# Editing a nanobody against a blue-light sensor

The target was a Maricaulis protein of the BLUF family, sensors of blue light using FAD. The sequence used may represent a single domain.

Target sequence: MLLCQFAFYSRRTWTAADKAEDERYLRDILDAGLRNNPAHGLTGVLLVDGPHFVQVLEGRRSPLYRTLKRIENNPHHGDLVLTGYSEVSERMFGDWSVFVRTPPDGLAGTPWIPNPQLATHGQLVDIARRVSTLTTGVTQILPSEPARREG

The site combined an exposed strand with the face of a neighboring helix. A 126-residue nanobody engaged it through its third complementarity-determining region (CDR3).

Starting nanobody: EVQLLESGGGLVQAGDSLRLSCAASGRTSSIKTMGWFRQAPGKEREFVAAINLSSGSTYYADSVKGRFTISRDNAKNTVYLQMNSLKPEDTAIYYCAASKIYFDDLSDLETFADYWGQGTQVTVSS

Predicted complex (target, then binder):
Amino acid sequence: MLLCQFAFYSRRTWTAADKAEDERYLRDILDAGLRNNPAHGLTGVLLVDGPHFVQVLEGRRSPLYRTLKRIENNPHHGDLVLTGYSEVSERMFGDWSVFVRTPPDGLAGTPWIPNPQLATHGQLVDIARRVSTLTTGVTQILPSEPARREG
Amino acid sequence: EVQLLESGGGLVQAGDSLRLSCAASGRTSSIKTMGWFRQAPGKEREFVAAINLSSGSTYYADSVKGRFTISRDNAKNTVYLQMNSLKPEDTAIYYCAASKIYFDDLSDLETFADYWGQGTQVTVSS
Repeated sequence: MLLCQFAFYSRRTWTAADKAEDERYLRDILDAGLRNNPAHGLTGVLLVDGPHFVQVLEGRRSPLYRTLKRIENNPHHGDLVLTGYSEVSERMFGDWSVFVRTPPDGLAGTPWIPNPQLATHGQLVDIARRVSTLTTGVTQILPSEPARREG
Repeated sequence: EVQLLESGGGLVQAGDSLRLSCAASGRTSSIKTMGWFRQAPGKEREFVAAINLSSGSTYYADSVKGRFTISRDNAKNTVYLQMNSLKPEDTAIYYCAASKIYFDDLSDLETFADYWGQGTQVTVSS
């Protein structure tokens, strides 16, 4: 099996009735990836940039393809477009991580990828690499501690 | 589940036209991209044409551009390949393929197709 790297984008498909429903859909997508990609030997990043999802995944071809099919079948996002793939000799990312664009207070929020359909495969991969190193304007999703119930 | 059934192949003379059809059945609402590939005797399968079923955008191999046209009929869940000015070099088994995702480069359909037809023979005599 070859080591491969895929890049693709999608967008949310839901029209939520309220903010709580919107957050639940987004959490479901994030939680599924945080559980499943490490379990299948996949590394990479998921970028969440407003209505857009951009992902770069690395791993063996068969687990990557099966994961792409699972992602495509998730009803909470759609219009998935594969921008390309490459066979690589080494991984670009050490683990699988999720980054949400979160502009600092008082700063204008410039999208990382304003029009993903205009980006090349290489541009999406380069943006993902750069975002994974940011310390401001981004929130990296980590395993959460158990929430304390409030009375 | 989706099944693809090609039809319209046959024996024609150089310069003739032929129209291939690929009818999709089953859970066809999941299909986002369809296209045609061909395999001549002793050669690797090659991309011919593909269409994005949402936008209608098309892409063609250089060897057929200007002679072949891919189109769709959403009411019949069918894509067509109109082949004009046929040459002996177009002789091949033609396969229909479909995918549940879109591609920025429609030739990637070969690698990521979810469904393939069984093929239809086109033979172009000189």

Numbering is sequential along each chain and follows no antibody scheme. The target offered nonpolar surface at Phe6, Tyr65, Leu68, Leu82 and Tyr85, backbone hydrogen bonds at Leu80 and Leu82, and polar helix side chains at Lys69, Glu72 and Asn73. Every structure and binding effect described here was computed, not measured. Each round edited the parent, meaning the best nanobody so far.

1. Thr111, which only grazed target Tyr85, was changed to Asn. The calculation favored the variant, and it became the parent. Asn111 formed a hydrogen bond to Tyr85, which probably outweighed the loss of packing between binder Lys100 and target Glu72.

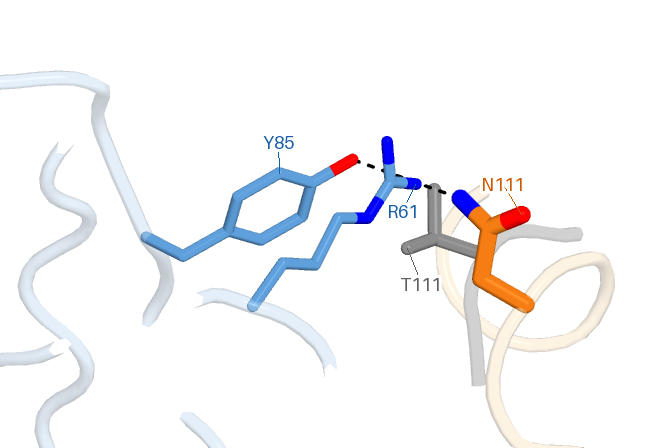
Thr111 to Asn near target Arg61 and Tyr85, with the old side chain gray, the new one orange and target residues blue. These views use one predicted model apiece and draw its polar contacts as dashes; the text goes by what most predictions agree on, which may be fewer bonds.

2. Tyr102 to Leu was paired with Asp108 to Asn. Tyr102 lay against target Asp79 and Val81 and made backbone hydrogen bonds with Leu80 and Leu82, while Asp108 rested on target Tyr85. The variant was expected to be a much weaker binder. It could not be placed reliably on the target, and neither edit could be blamed alone.

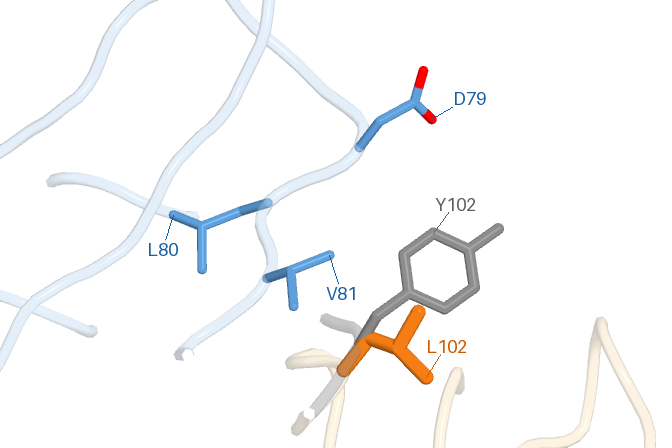
Tyr102 to Leu beside target Asp79, Leu80 and Val81.

3. Tyr102 to Asp came with Phe103 to Leu. Both old residues lined the target strand, with Phe103 against Leu82. The calculation strongly disfavored the pair and gave no dependable binding geometry. Removing two adjacent rings may have cost too much packing.

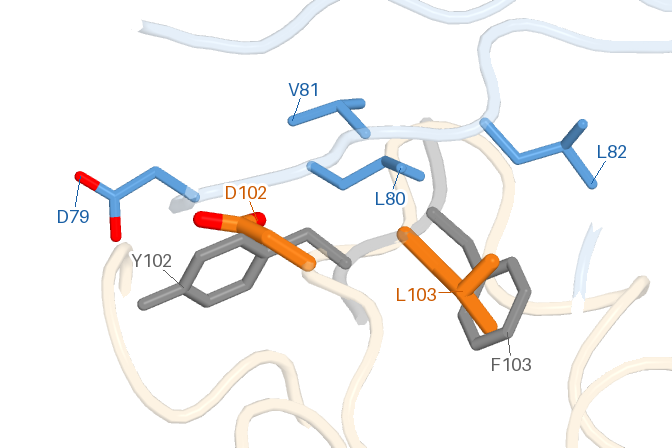
Tyr102 to Asp and Phe103 to Leu, overlaid on the parent's pose, with target Asp79 through Leu82.

4. Tyr102 to Phe and Asp108 to Ser altered the side chains touching target Asp79, Val81 and Tyr85. A much weaker binder was predicted, with no trustworthy pose. Keeping the ring at 102 did not suffice. Loss of Asp108, shared with round 2, was a possible cause but was never isolated.

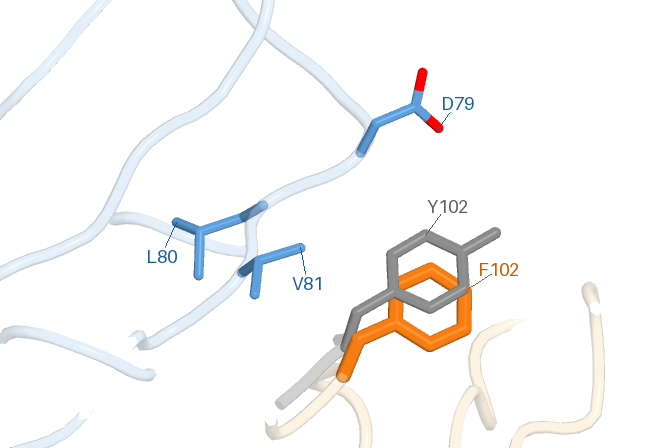
Tyr102 to Phe beside target Asp79, Leu80 and Val81.

5. Lys100, hydrogen-bonded to target Asn73, became Asn. This edit was heavily disfavored by the calculation, and the nanobody's placement became uncertain. Lysine's reach and positive charge probably suited a spot beside Asn73 and the acidic Glu72.

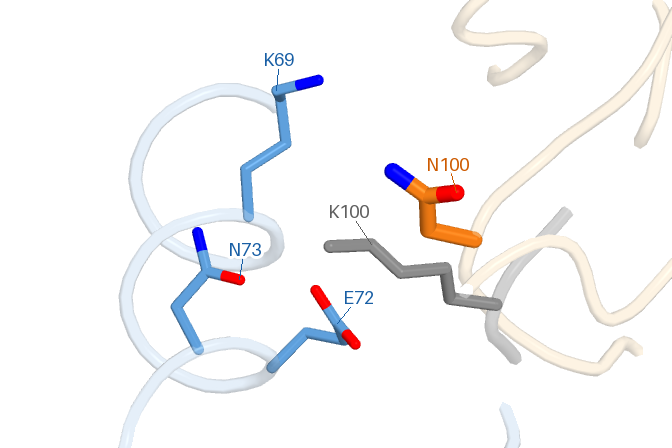
Lys100 to Asn near target Lys69, Glu72 and Asn73.

6. Asp104 was changed to Arg. The aspartate touched target Thr83 and shared a backbone hydrogen bond with Leu82. The variant was expected to be a stronger binder and became the parent. Arg104 kept both contacts and added hydrogen bonds to the backbone of target Gln117 and Ala119, plausibly because its long side chain carried donors that aspartate lacked.

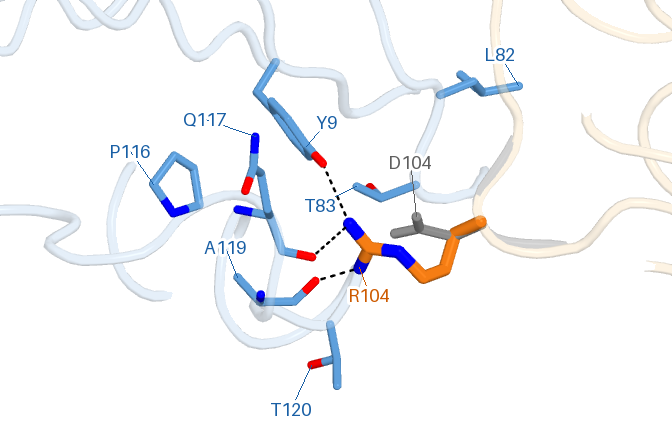
Asp104 to Arg with target Leu82, Thr83, Gln117 and Ala119.

7. Phe112 was replaced by Leu. Its ring sat among target Phe6, Tyr65, Leu68, Leu82 and Tyr85, and its backbone hydrogen-bonded to Lys69. Predicted binding fell sharply, and no reliable complex emerged. Leucine, though hydrophobic, was probably too small or poorly shaped for this aromatic pocket.

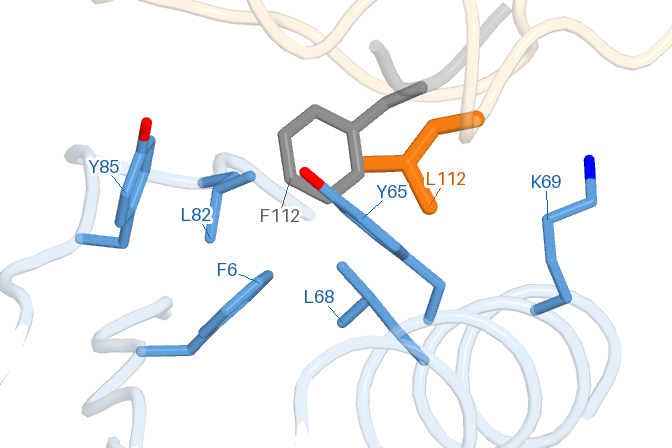
Phe112 to Leu among target Phe6, Tyr65, Leu68, Leu82 and Tyr85.

8. Arg104 to Gly was combined with Asp114 to Thr. Arginine's side chain reached target Thr83, Gln117 and Ala119, while Asp114 formed a salt bridge with target Lys69 near the like-charged Glu72. The calculation disfavored the variant. Gly104 kept only the backbone bond to Leu82, and Thr114 hydrogen-bonded to Lys69 and Glu72. Binder Ile101 gained contact with target Leu68, but Phe112 lost target Phe6. The gains apparently did not repay the losses.

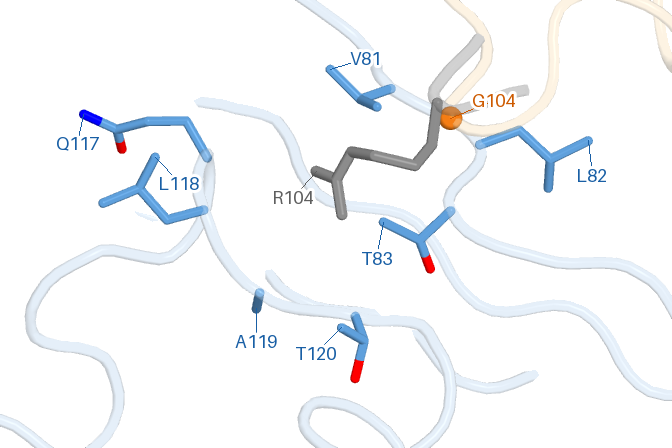
Arg104 to Gly with target Leu82, Thr83, Gln117 and Ala119.

9. Arg104, the link to target Gln117 and Ala119, became Val, and Asp108, now just brushing target Leu82, Gly84 and Tyr85, became Glu. The result was expected to be a much weaker binder. Glu108 settled against Tyr85, while Val104 held the strand but lost both distant hydrogen bonds. That loss hardly explained the size of the drop, since the glycine variant had also lost them.

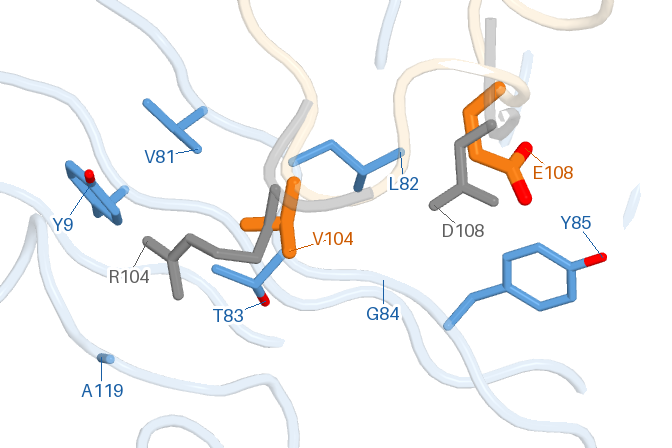
Arg104 to Val and Asp108 to Glu with target Leu82, Thr83, Tyr85 and Ala119.

10. Ser99 to Ala accompanied Tyr102 to Glu. Ser99 had no lasting target contact, whereas Tyr102 lay against target Asp79 and Val81. Favored by the calculation, this variant became the parent. Ala99 also lacked a steady partner, and Glu102 left Asp79 but kept Val81 and both backbone bonds. Binder Ile101, Asn111 and Asp114 gained packing with target Leu68, Tyr85 and Lys69, respectively, suggesting that one or both edits helped seat the loop.

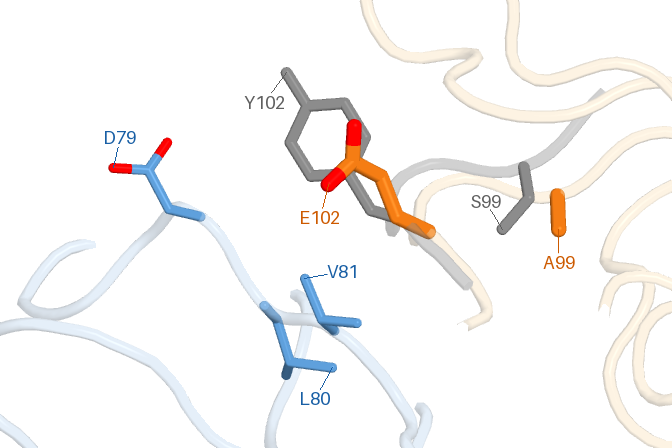
Tyr102 to Glu and Ser99 to Ala with target Asp79, Leu80 and Val81.

11. Glu102, beside target Val81, became Val, and Arg104, touching target Thr83 and now bonded to Ala119 but not Gln117, became Lys. The calculation strongly disfavored the combination. Yet the strand contacts persisted, and Lys104 bonded to the backbone of both Gln117 and Ala119. The contacts did not explain this result.

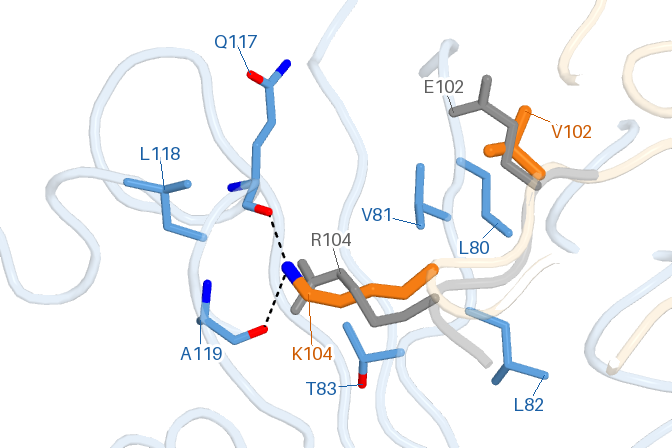
Arg104 to Lys and Glu102 to Val with target Val81, Thr83, Gln117 and Ala119.

12. Asp114, salt-bridged to target Lys69 and close to Glu72, was changed to Gln. A much weaker binder was expected. Gln114 merely skimmed Glu72, binder Phe112 lost its backbone bond to Lys69, and Asn111 no longer rested on target Tyr85. Although Arg104 gained a bond to the backbone of target Pro116, the salt bridge seemed to have helped anchor this end of the loop.

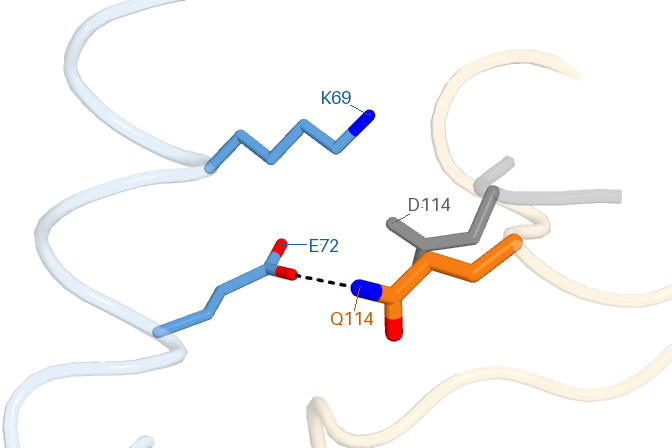
Asp114 to Gln beside target Lys69 and Glu72.

13. Phe112, still in the pocket around target Leu68 and Leu82, became Asp. The edit was strongly disfavored by the calculation, which found no convincing pose. It probably both sacrificed ring packing and brought a charge into nonpolar surroundings.

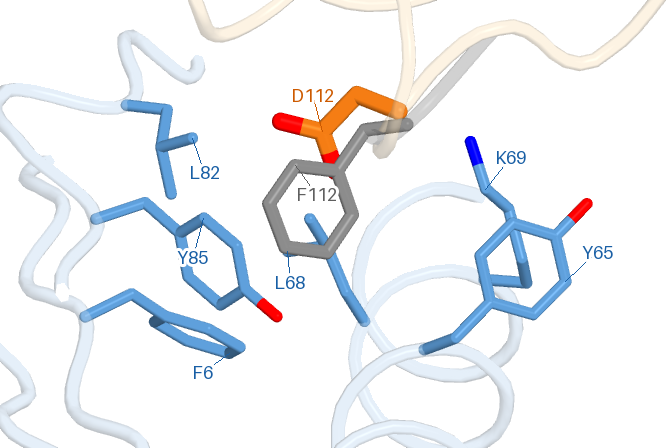
Phe112 to Asp, overlaid on the parent's pose, among target Phe6, Tyr65, Leu68, Leu82 and Tyr85.

14. Phe112 to Leu was tried in the current parent, where the ring had the same neighbors as in round 7. Again the variant was expected to bind far more weakly, and its placement was unreliable. The edits at 99 and 102 had apparently not relaxed the need for the ring.

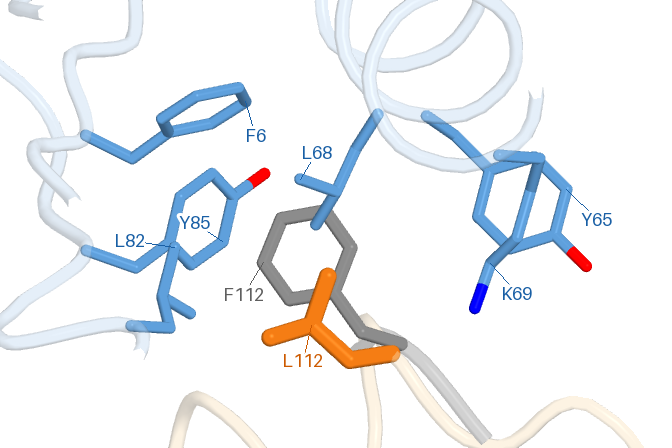
Phe112 to Leu, overlaid on the parent's pose, among target Phe6, Tyr65, Leu68, Leu82 and Tyr85.

15. Arg104 to Tyr and Asp114 to Ser replaced the partners of target Ala119 and Lys69. The calculation disfavored the pair. Tyr104 packed broadly against target Tyr9, Val81, Thr83, Ala119 and Thr120 and bonded to the Pro116 and Ala119 backbone, while Ser114 hydrogen-bonded to Lys69 and Glu72. Losing the salt bridge, along with packing by binder Ile101 and Asn111, may have outweighed these additions.

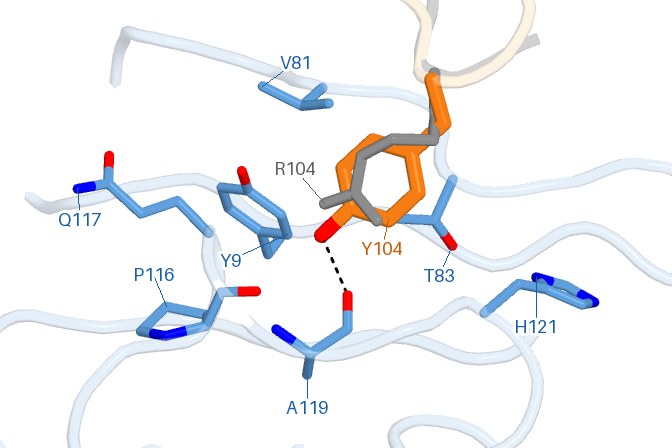
Arg104 to Tyr with target Tyr9, Val81, Thr83, Pro116 and Ala119.

16. Arg104, spanning target Leu82, Thr83 and Ala119, was changed to Asn. This variant was expected to be a much weaker binder. Asn104 retained the strand contacts but missed Ala119, suggesting that a short, neutral donor could not stand in for arginine.

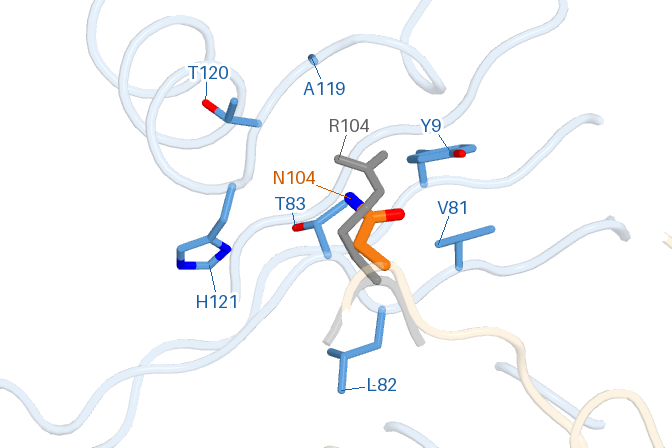
Arg104 to Asn with target Tyr9, Leu82, Thr83 and Ala119.

17. Ile101 to Thr was paired with Glu102 to Val. Ile101 touched target Leu68, Glu72 and Leu80, and Glu102 ran along Leu80 to Leu82. Predicted binding was essentially unchanged, so the parent stayed. Thr101 hydrogen-bonded to target Lys69 and Glu72, and binder Arg104 and Ala113 gained bonds to target Tyr9 and Tyr65. These perhaps offset the lost nonpolar packing and the lost bonds to target Leu80 and Asn73.

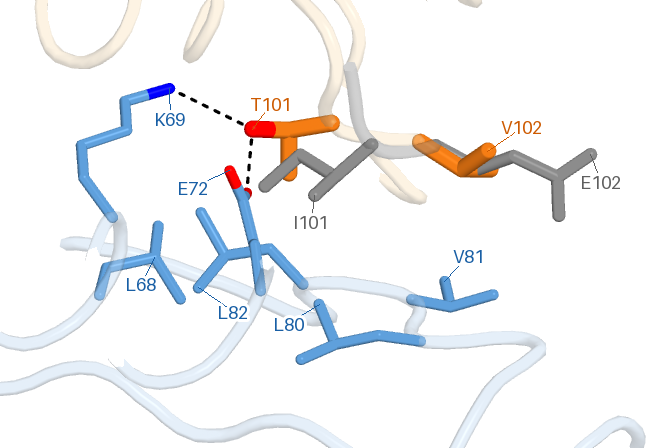
Ile101 to Thr and Glu102 to Val with target Leu68, Lys69, Glu72 and Leu80 through Leu82.

The best design came from round 10 and carried Ser99 to Ala, Tyr102 to Glu, Asp104 to Arg and Thr111 to Asn. It was expected to be a much stronger binder than the start, although its interface was predicted with only moderate confidence.

Final nanobody: EVQLLESGGGLVQAGDSLRLSCAASGRTSSIKTMGWFRQAPGKEREFVAAINLSSGSTYYADSVKGRFTISRDNAKNTVYLQMNSLKPEDTAIYYCAAAKIEFRDLSDLENFADYWGQGTQVTVSS

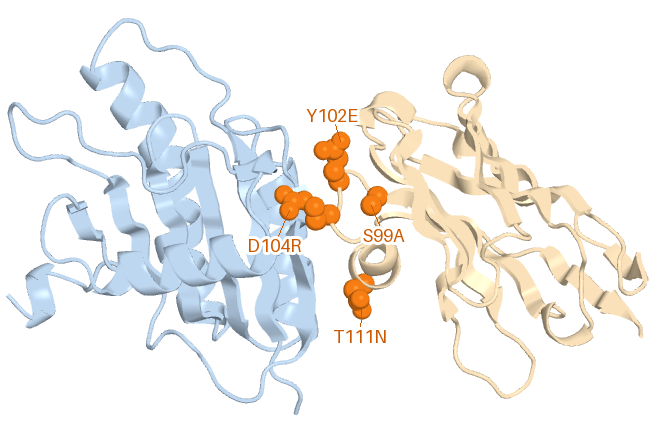
The final complex, with the target pale blue, the binder pale orange and side chains that differ from the start as orange spheres.

The predictions favored a CDR3 that paired its backbone with target Leu80 and Leu82 through positions 102 and 104, flanked by nonpolar packing from Ile101 and Phe103. Single edits supported Phe112 in the aromatic pocket, Lys100 beside target Glu72 and Asn73, acidic Asp114 opposite target Lys69, polar Asn111 on target Tyr85, and the long donor Arg104 reaching the backbone around target Ala119. Glu102 and Ala99 were supported only as a pair.

The calculation disfavored a smaller or charged residue at 112, a neutral one at 114, and shortening Lys100 or replacing Arg104. Variants altering Asp108 also fared poorly, though each carried a second edit. Extra contacts alone did not ensure stronger predicted binding.